Our target is a DUF1971 domain-containing protein from Erythrobacteraceae. The site we care about combines strands, neighbouring loops and a little helix, and it mixes hydrophobic side chains with positively charged ones.

Here is the target: MSEARLKTYRQIGPFDETSLPAGLLAEHRLKPGTWGRLEMIAGAVMLVWDDEAGGRERLSAGDIARIPPQRPHHLEPEGPFTLSIAFQRPA

And here is the starting binder, an antibody Fv: VH: QVQLVQSGAEVKKPGSSVKVSCKASGGSFSSHNYSWVRQAPGQGLEWMGGIFAHNGTANYAQKFQGRVTITADESTSTAYMELSSLRSEDTAVYYCARELIKSFDEFPLDVWGQGTMVTVSS VL: QSVLTQPPSVSGAPGQRVTISCTGGNSEIRDIYDVHWYQQLPGAAPKLLIYGNNKRHSGVPDRFSGSQSGTSASLAITGLQADDEADYYCQSEGDDGIVQFFGGGTQLTVL

The predicted pose of the binder on its target:
């Protein structure tokens, strides 16, 4: 499994709607070799994929989303929330 | 408007320990990561280690492994660095610094404390 | 020997352009990514100038710029001013993303 081979090199958060880094609300992508692990603690956000494949994933408390390297995306909050983010690389 | 305010200068004897504090103001202490960087007189910057304030996980440069302990206290928004078995070459200014999280996967040190001079004299 | 190599000193006259290099390509850092640059004025704490190779930190004038290629990064300063006289440090992460390395520093002298 890919998660078994990933090691966290940064952990940030928890964030709420007032503390979330602004860069996450605009289209961005992770650098090559970096995976994101978004954990929803409370509330909900929409994870929006900004590439040609597209897609929207609603994430709510308890959900975990994996963000692959280089795939364009952004978050759209849907009211109050709490989330945390880990940045991971192959071990 | 985030500030990091460090404890005052210290004069120490060889073989003793020093614990430097770094108090963060401006909120969100637990959401950030903090590093400790030292600078001997006339020398360059040297990364000692850092801590993820979220869960208290600390990581250290190999040179300091076994002598340095980095901790964080969320209730006081304060990070600590303790260096043991001091020697004269540990005489330096010790800085704490906070990682920027404005960018999604780039973590420079954007806020620096004023520095704490530690003098080790025999 | 520093994991990241910088020239010990550079100099330039007011109004000129200077560059400061930062080179990895060794067992600790095989390629250099996400290079950050700091200015340290005499008697002061370091101040972030450039991060992620080429992004200017808030309030940094556009005459400061950064670039990266392969195992090297560069800080360029155009329109040199007397106030630019300082020490400059690069920083990059080790291959694990956790351990951090600073270059040995470059003393910039204006005139």
């Amino acid at each position: 499994m890919s998660e078994a081979r990933l090691k966290t090199y940064r952990q940030i958060g928890p964030f709420d709607e007032t503390s979330l880094p602004a860069g996450l609300l605009a289209e961005h992508r992770l650098k090559p070799g970096t995976w994101g692990r978004l954990e929803m603690i409370a509330g909900a956000v929409m994870l929006v994929w900004d590439d040609e494949a597209g897609g929207r994933e609603r994430l709510s408390a308890g959900d975990i989303a994996r963000i692959p390297p280089q795939r364009p995306h952004h978050l759209e909050p849907e009211g109050p929330f709490t989330l945390s983010i880990a940045f991971q690389r192959p071990a | 408007q985030v500030q990091l305010v460090q404890s005052g200068a210290e004069v120490k004897k060889p073989g003793s320990s020093v614990k430097v504090s770094c108090k963060a103001s401006g909120g969100s202490f637990s959401s950030h990561n903090y590093s400790w960087v030292r600078q001997a007189p006339g020398q360059g910057l040297e990364w000692m280690g850092g801590i993820f304030a979220h869960n208290g996980t600390a990581n250290y440069a190999q040179k300091f492994q076994g002598r340095v302990t980095i901790t964080a206290d969320e209730s006081t928004s304060t990070a600590y660095m303790e260096l043991s078995s001091l020697r004269s070459e540990d005489t330096a200014v010790y800085y704490c610094a906070r990682e920027l999280i404005k960018s999604f996967d780039e973590f420079p040190l954007d806020v620096w404390g004023q520095g704490t001079m530690v003098t080790v004299s025999s | 020997q520093s994991v990241l190599t910088q020239p010990p000193s550079v100099s330039g006259a007011p109004g000129q352009r200077v560059t400061i290099s930062c080179t990895g390509g060794n067992s600790e850092i095989r390629d250099i990514y996400d290079v950050h640059w700091y200015q340290q004025l005499p008697g002061a704490a370091p101040k972030l100038l450039i991060y992620g190779n080429n992004k200017r930190h808030s309030g940094v004038p556009d005459r400061f710029s950064g670039s990266q290629s392969g195992t090297s990064a560069s800080l360029a300063i155009t329109g040199l001013q007397a106030d630019d006289e300082a020490d400059y440090y690069c920083q990059s992460e080790g291959d694990d993303g956790i351990v951090q390395f600073f270059g040995g520093g470059t003393q910039l002298t204006v005139l």

Numbering runs sequentially along each chain. Binder residues are marked VH or VL, and the others belong to the target. All structures are computed, and every effect I report rests on a model's assessment of the interface, with nothing measured.

At the start, VH Ile101, Phe104, Asp105 and Phe107, all in CDR-H3, cover much of the hydrophobic surface. Around them, VH Glu99 pairs with Arg10, VL Asp34 with Lys31, and VL Glu93 with Lys31 and Arg89.

We begin with VH D105E. In this variant, predicted recognition of the target is poorer than in the starting design. The aspartate rests against Leu30, Lys31 and Phe87, and hydrogen-bonds to Lys31 through both its side chain and its backbone. Glutamate keeps the packing and the side-chain bond but loses the one from its own backbone. Since the charge is the same, I suspect the extra length spoils a close fit.

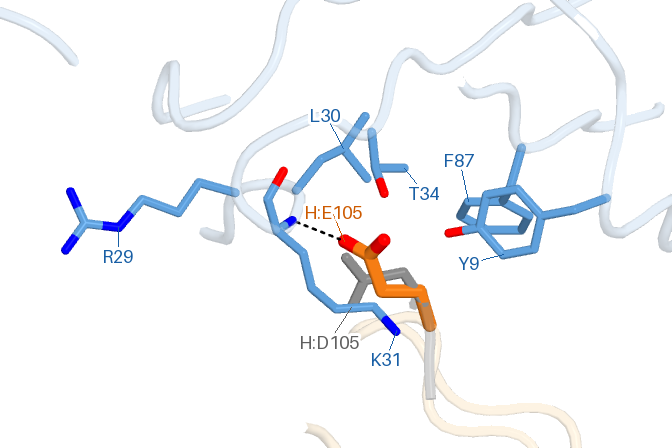
VH D105E, with the old side chain in gray, the new one in orange, and target residues including Leu30, Lys31 and Phe87 in blue. Throughout, dashed lines are the polar contacts of just the one model drawn; the discussion ignores those that don't recur across predictions.

Next come VH I101V, VH F104I and VL V99T, which together are expected to weaken the complex greatly. Beforehand, VH Ile101 touches Ile12, Phe15 and Pro21, VH Phe104 lies against His28 and Leu30, and VL Val99 has no lasting contact. Afterwards the antibody cannot be placed reliably, so we have no new contacts to read and no single mutation to blame.

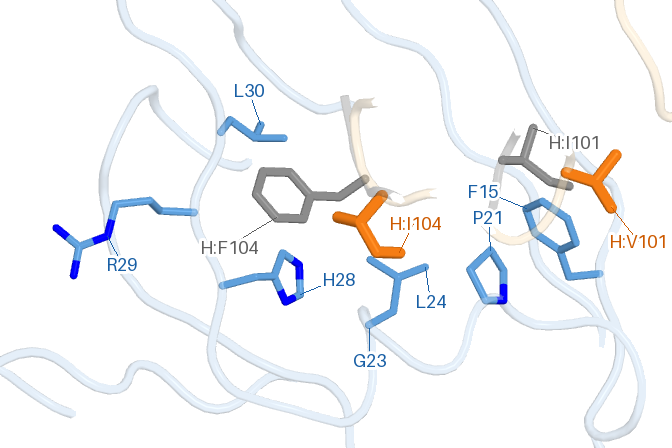
VH F104I and I101V, with target Phe15, Pro21, Leu24, His28 and Leu30.

The VH S31G variant probably binds worse, according to the prediction. This CDR-H1 serine sits against Gly13 and Phe15 and shares a backbone hydrogen bond with Gly13. Glycine loses that bond and only grazes Ile12, Gly13 and Phe15. Having a side chain here may help hold the backbone in position.

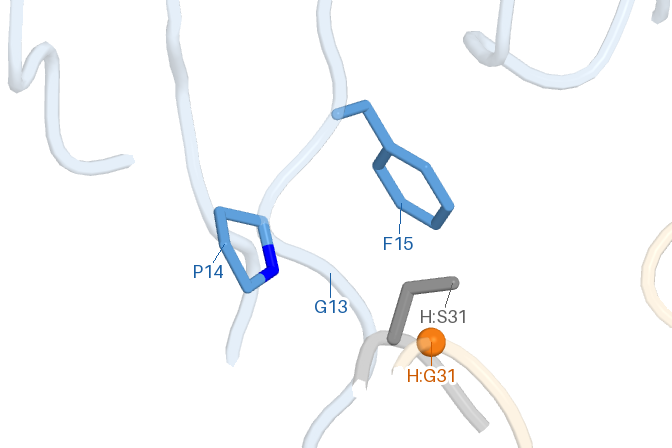
VH S31G, with target Gly13, Pro14 and Phe15.

Now take VH H54E with VL D95Y and VL I98N. My expectation is that they weaken binding a great deal. Originally VH His54 touches Gln11, VL Ile98 touches Tyr9, and VL Asp95 just reaches Arg89. The mutations change charge or polarity at all three places, but the resulting complex is too uncertain to tell us which matters.

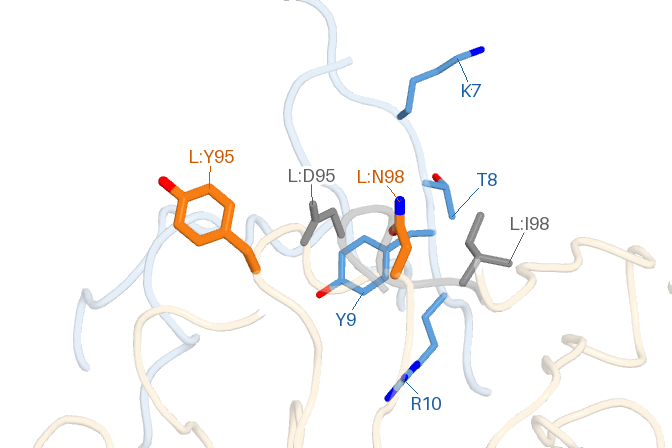
VL I98N and D95Y, with target Lys7, Thr8, Tyr9 and Arg10.

If we introduce VH S31D, VH D105N and VL D95E, the antibody is predicted to bind far less strongly. We are altering the serine that meets Gly13, neutralizing the aspartate beside Lys31, and lengthening the one near Arg89. Losing a charge next to a lysine could be costly, though without a dependable structure that remains a guess.

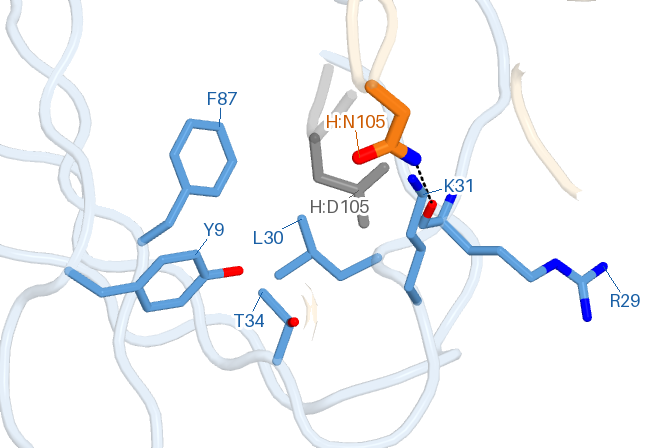
VH D105N, with target Leu30, Lys31, Thr34 and Phe87.

In the design with VH E99I, VH F104D and VL G97L, computed recognition is far poorer than at the start. It removes the acid that pairs with Arg10, puts a charge where a ring met His28 and Leu30, and adds bulk to a glycine whose backbone bonds to Arg10. Any of these could hurt, and no trustworthy arrangement emerges to separate them.

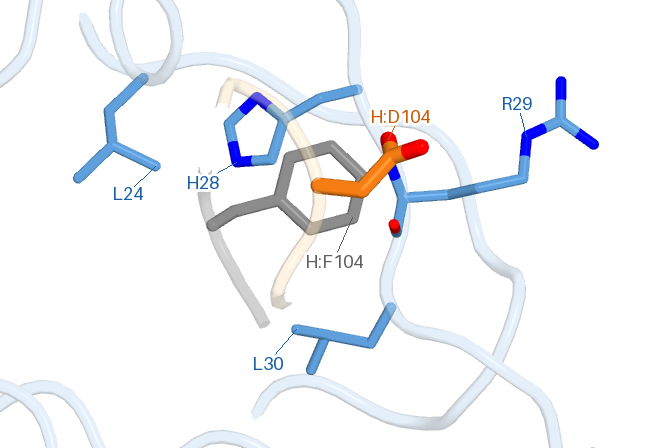
VH F104D, with target Leu24, His28, Arg29 and Leu30.

The combination of S31V, H54N and I101V, all in VH, is expected to weaken the complex sharply. The original residues cover a stretch of the target from Gln11 to Phe15, along with Pro21. The model cannot settle on where the mutant sits, so contacts offer no explanation.

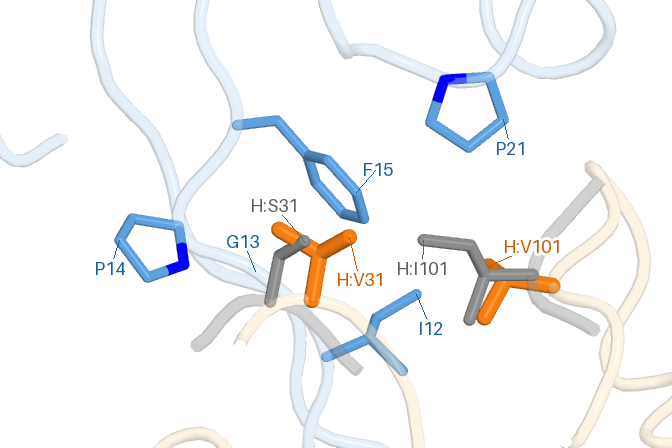
VH S31V and I101V, with target Ile12, Gly13, Phe15 and Pro21.

The VL I98T variant probably binds better, going by the model. Threonine leans on Tyr9 as isoleucine did, with a branched side chain that is smaller and more polar. The contacts that change are over in CDR-H2, where VH Phe52 trades Arg10 for Ile12 and Gly13, and VH His54 moves from Gln11 to Pro14. The gain may come from that resettling of the interface. This becomes the best design so far, and we carry the mutation forward.

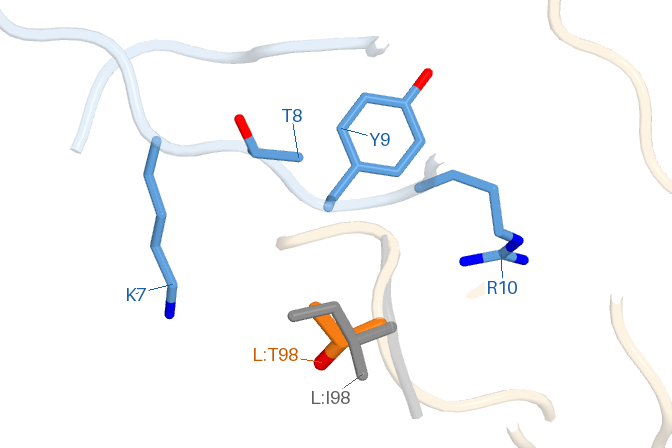
VL I98T, with target Lys7, Thr8, Tyr9 and Arg10.

On that background we add I101V, K102E and F104L, all in VH. My reading of the prediction is that they strengthen binding greatly. VH Val101 keeps the contacts with Ile12, Phe15 and Pro21. VH Phe104, which by now touches only His28, gives way to a leucine that also reaches Pro21 and Leu24. VH Lys102 skims Pro21, Gly23 and Leu24, whereas the glutamate skims only Pro21. Nearby, VH Phe107 picks up Tyr9 and VH Ser103 lets go of Gly23.

Leucine may fit this hydrophobic patch better, and swapping a base for an acid may suit a positively charged site, but we cannot divide up the credit. All three join VL I98T in the best design so far. Notice that VH I101V also appeared in two designs that fared very poorly, so a combination tells us little about any one member.

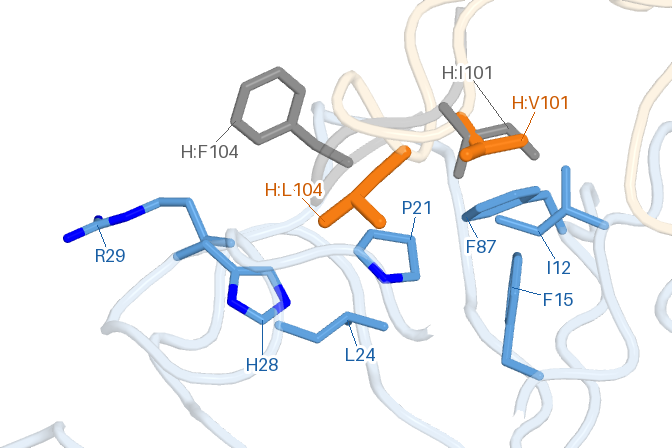
VH I101V and F104L, with target Ile12, Phe15, Pro21, Leu24 and His28.

If this binder then receives VH S31V, VH H54N and VL G97R, it is predicted to bind less strongly. The valine preserves the serine's contacts, and the asparagine leaves Pro14 to bond with the backbone of Gly13. The arginine keeps the backbone bond to Arg10, touches Tyr9, and adds hydrogen bonds to Thr34 and the backbone of Pro32. However, it also brings a positive charge close to Lys31. Among other shifts, VH Phe52 slips from Ile12 and Gly13 back to Arg10, and VH Asn55 loses a bond to Gln11. Repulsion and these losses may outweigh the new bonds.

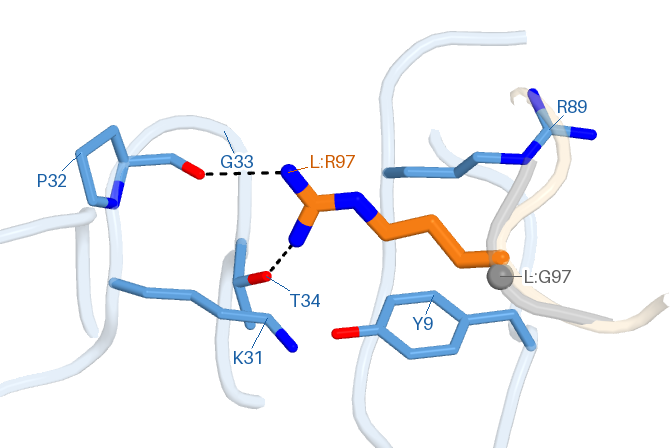
VL G97R, with target Tyr9, Lys31, Pro32 and Thr34.

In the VH D105Y variant, modelled recognition is far poorer than in the best design so far. Tyrosine lies against His28 and Leu30, giving up the aspartate's hydrogen bonds to Lys31 and its packing with Lys31 and Phe87. Taken with the glutamate result, this suggests a spot that suits a short acidic side chain.

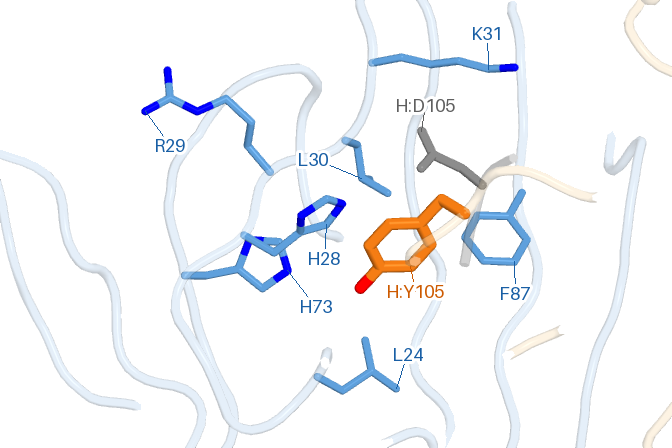
VH D105Y, with target His28, Leu30, Lys31 and Phe87.

Now consider VL Q100R, which is expected to leave the strength of the complex about unchanged. The glutamine only brushes Arg10, and arginine puts a like charge beside it. Meanwhile VL Glu93 leaves Lys31 and Arg89 to pair with Arg10, which perhaps offsets the repulsion. We keep the glutamine.

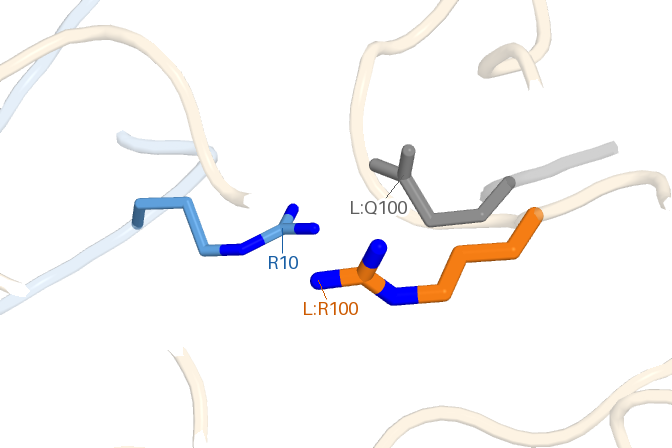
VL Q100R, with target Arg10.

The VH F107I variant probably binds far worse, the model tells us. Phenylalanine spans Tyr9, Arg10 and Phe87, while isoleucine holds on to Arg10 alone. Both aromatic partners are lost, and VH Phe52 also comes away from Gly13.

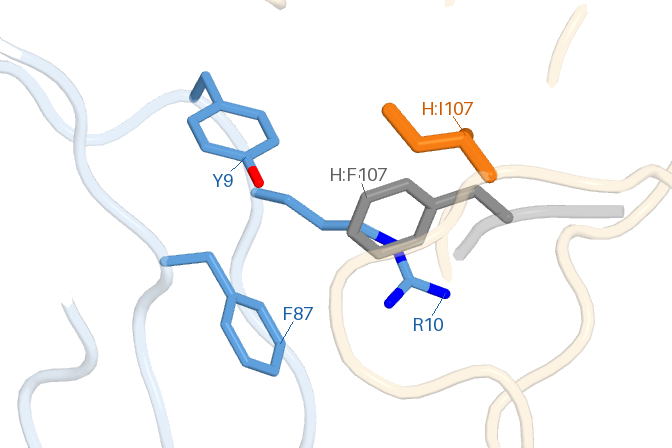
VH F107I, with target Tyr9, Arg10 and Phe87.

What about VH F107L? My guess, from the computed result, is that it leaves binding about unchanged. Leucine also loses Tyr9, but it keeps Phe87 as well as Arg10, and VH Asn33 gains a contact with Arg10. Comparing the two isomers, I infer that reaching Phe87 matters more than having a ring, and that isoleucine, which branches closer to the backbone, is poorly shaped for it. With no gain, phenylalanine stays.

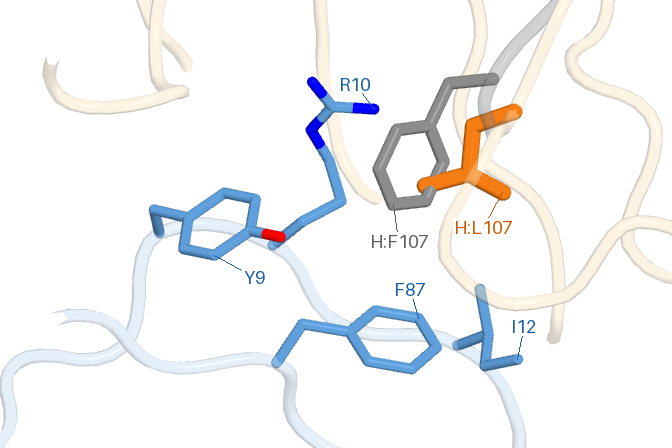
VH F107L, with target Tyr9, Arg10 and Phe87.

If we make VL D96N, the antibody is predicted to bind less strongly. Both aspartate and asparagine make only glancing contact with Tyr9 and Arg89, and VH Glu99 even gains packing against Arg10, so the contacts do not explain the drop. The lost negative charge may have been attracting this basic site from a distance.

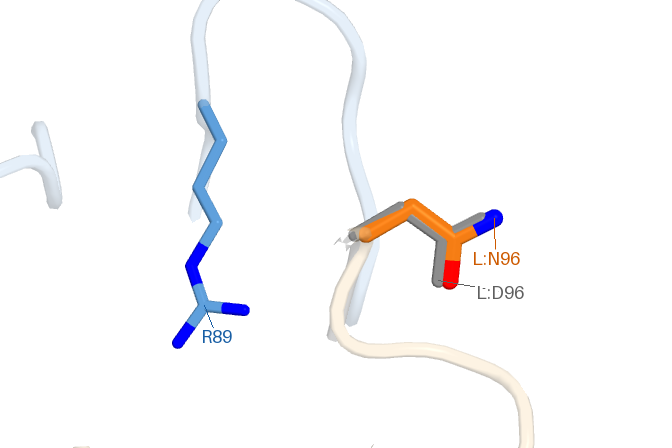
VL D96N, with target Arg89.

The best design overall therefore carries VH I101V, K102E and F104L together with VL I98T. It is predicted to bind far better than the starting antibody, and its interface is modelled with confidence.

Here is its sequence: VH: QVQLVQSGAEVKKPGSSVKVSCKASGGSFSSHNYSWVRQAPGQGLEWMGGIFAHNGTANYAQKFQGRVTITADESTSTAYMELSSLRSEDTAVYYCARELVESLDEFPLDVWGQGTMVTVSS VL: QSVLTQPPSVSGAPGQRVTISCTGGNSEIRDIYDVHWYQQLPGAAPKLLIYGNNKRHSGVPDRFSGSQSGTSASLAITGLQADDEADYYCQSEGDDGTVQFFGGGTQLTVL

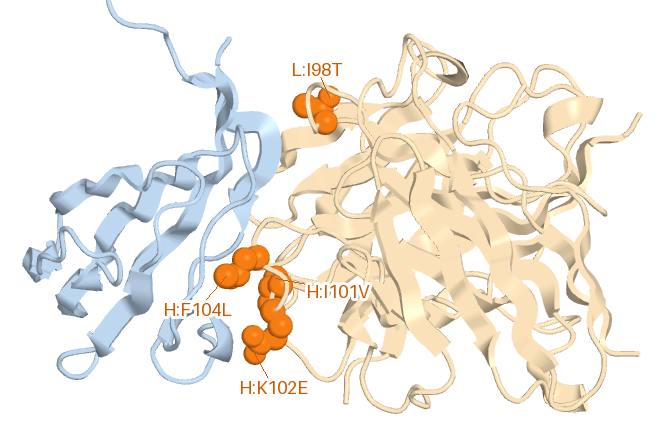
The whole final complex, with the target in pale blue, the binder in pale orange, and side chains that differ from the start as orange spheres.

So what does this target want from a binder? The predictions favor a hydrophobic CDR-H3 of the right shape, with VH Val101 against Ile12, Phe15 and Pro21, and VH Leu104 against Pro21, Leu24 and His28, a pair that improved the design in company with VH Glu102. They favor phenylalanine or leucine at VH 107, reaching Phe87, and aspartate at VH 105, bonded to Lys31. Along the target's strand and the loop that follows it, they favor threonine at VL 98 beside Tyr9, and a residue such as serine at VH 31 that keeps the backbone bond to Gly13.

Around that core, they favor keeping the acids that face Arg10, Lys31 and Arg89, namely VH Glu99, VL Asp34, VL Glu93 and even the peripheral VL Asp96, although only the last was tested alone. They argue against a longer or bulkier residue at VH 105, isoleucine at VH 107 and glycine at VH 31, and neither design that adds positive charge beside this basic site brings a predicted gain.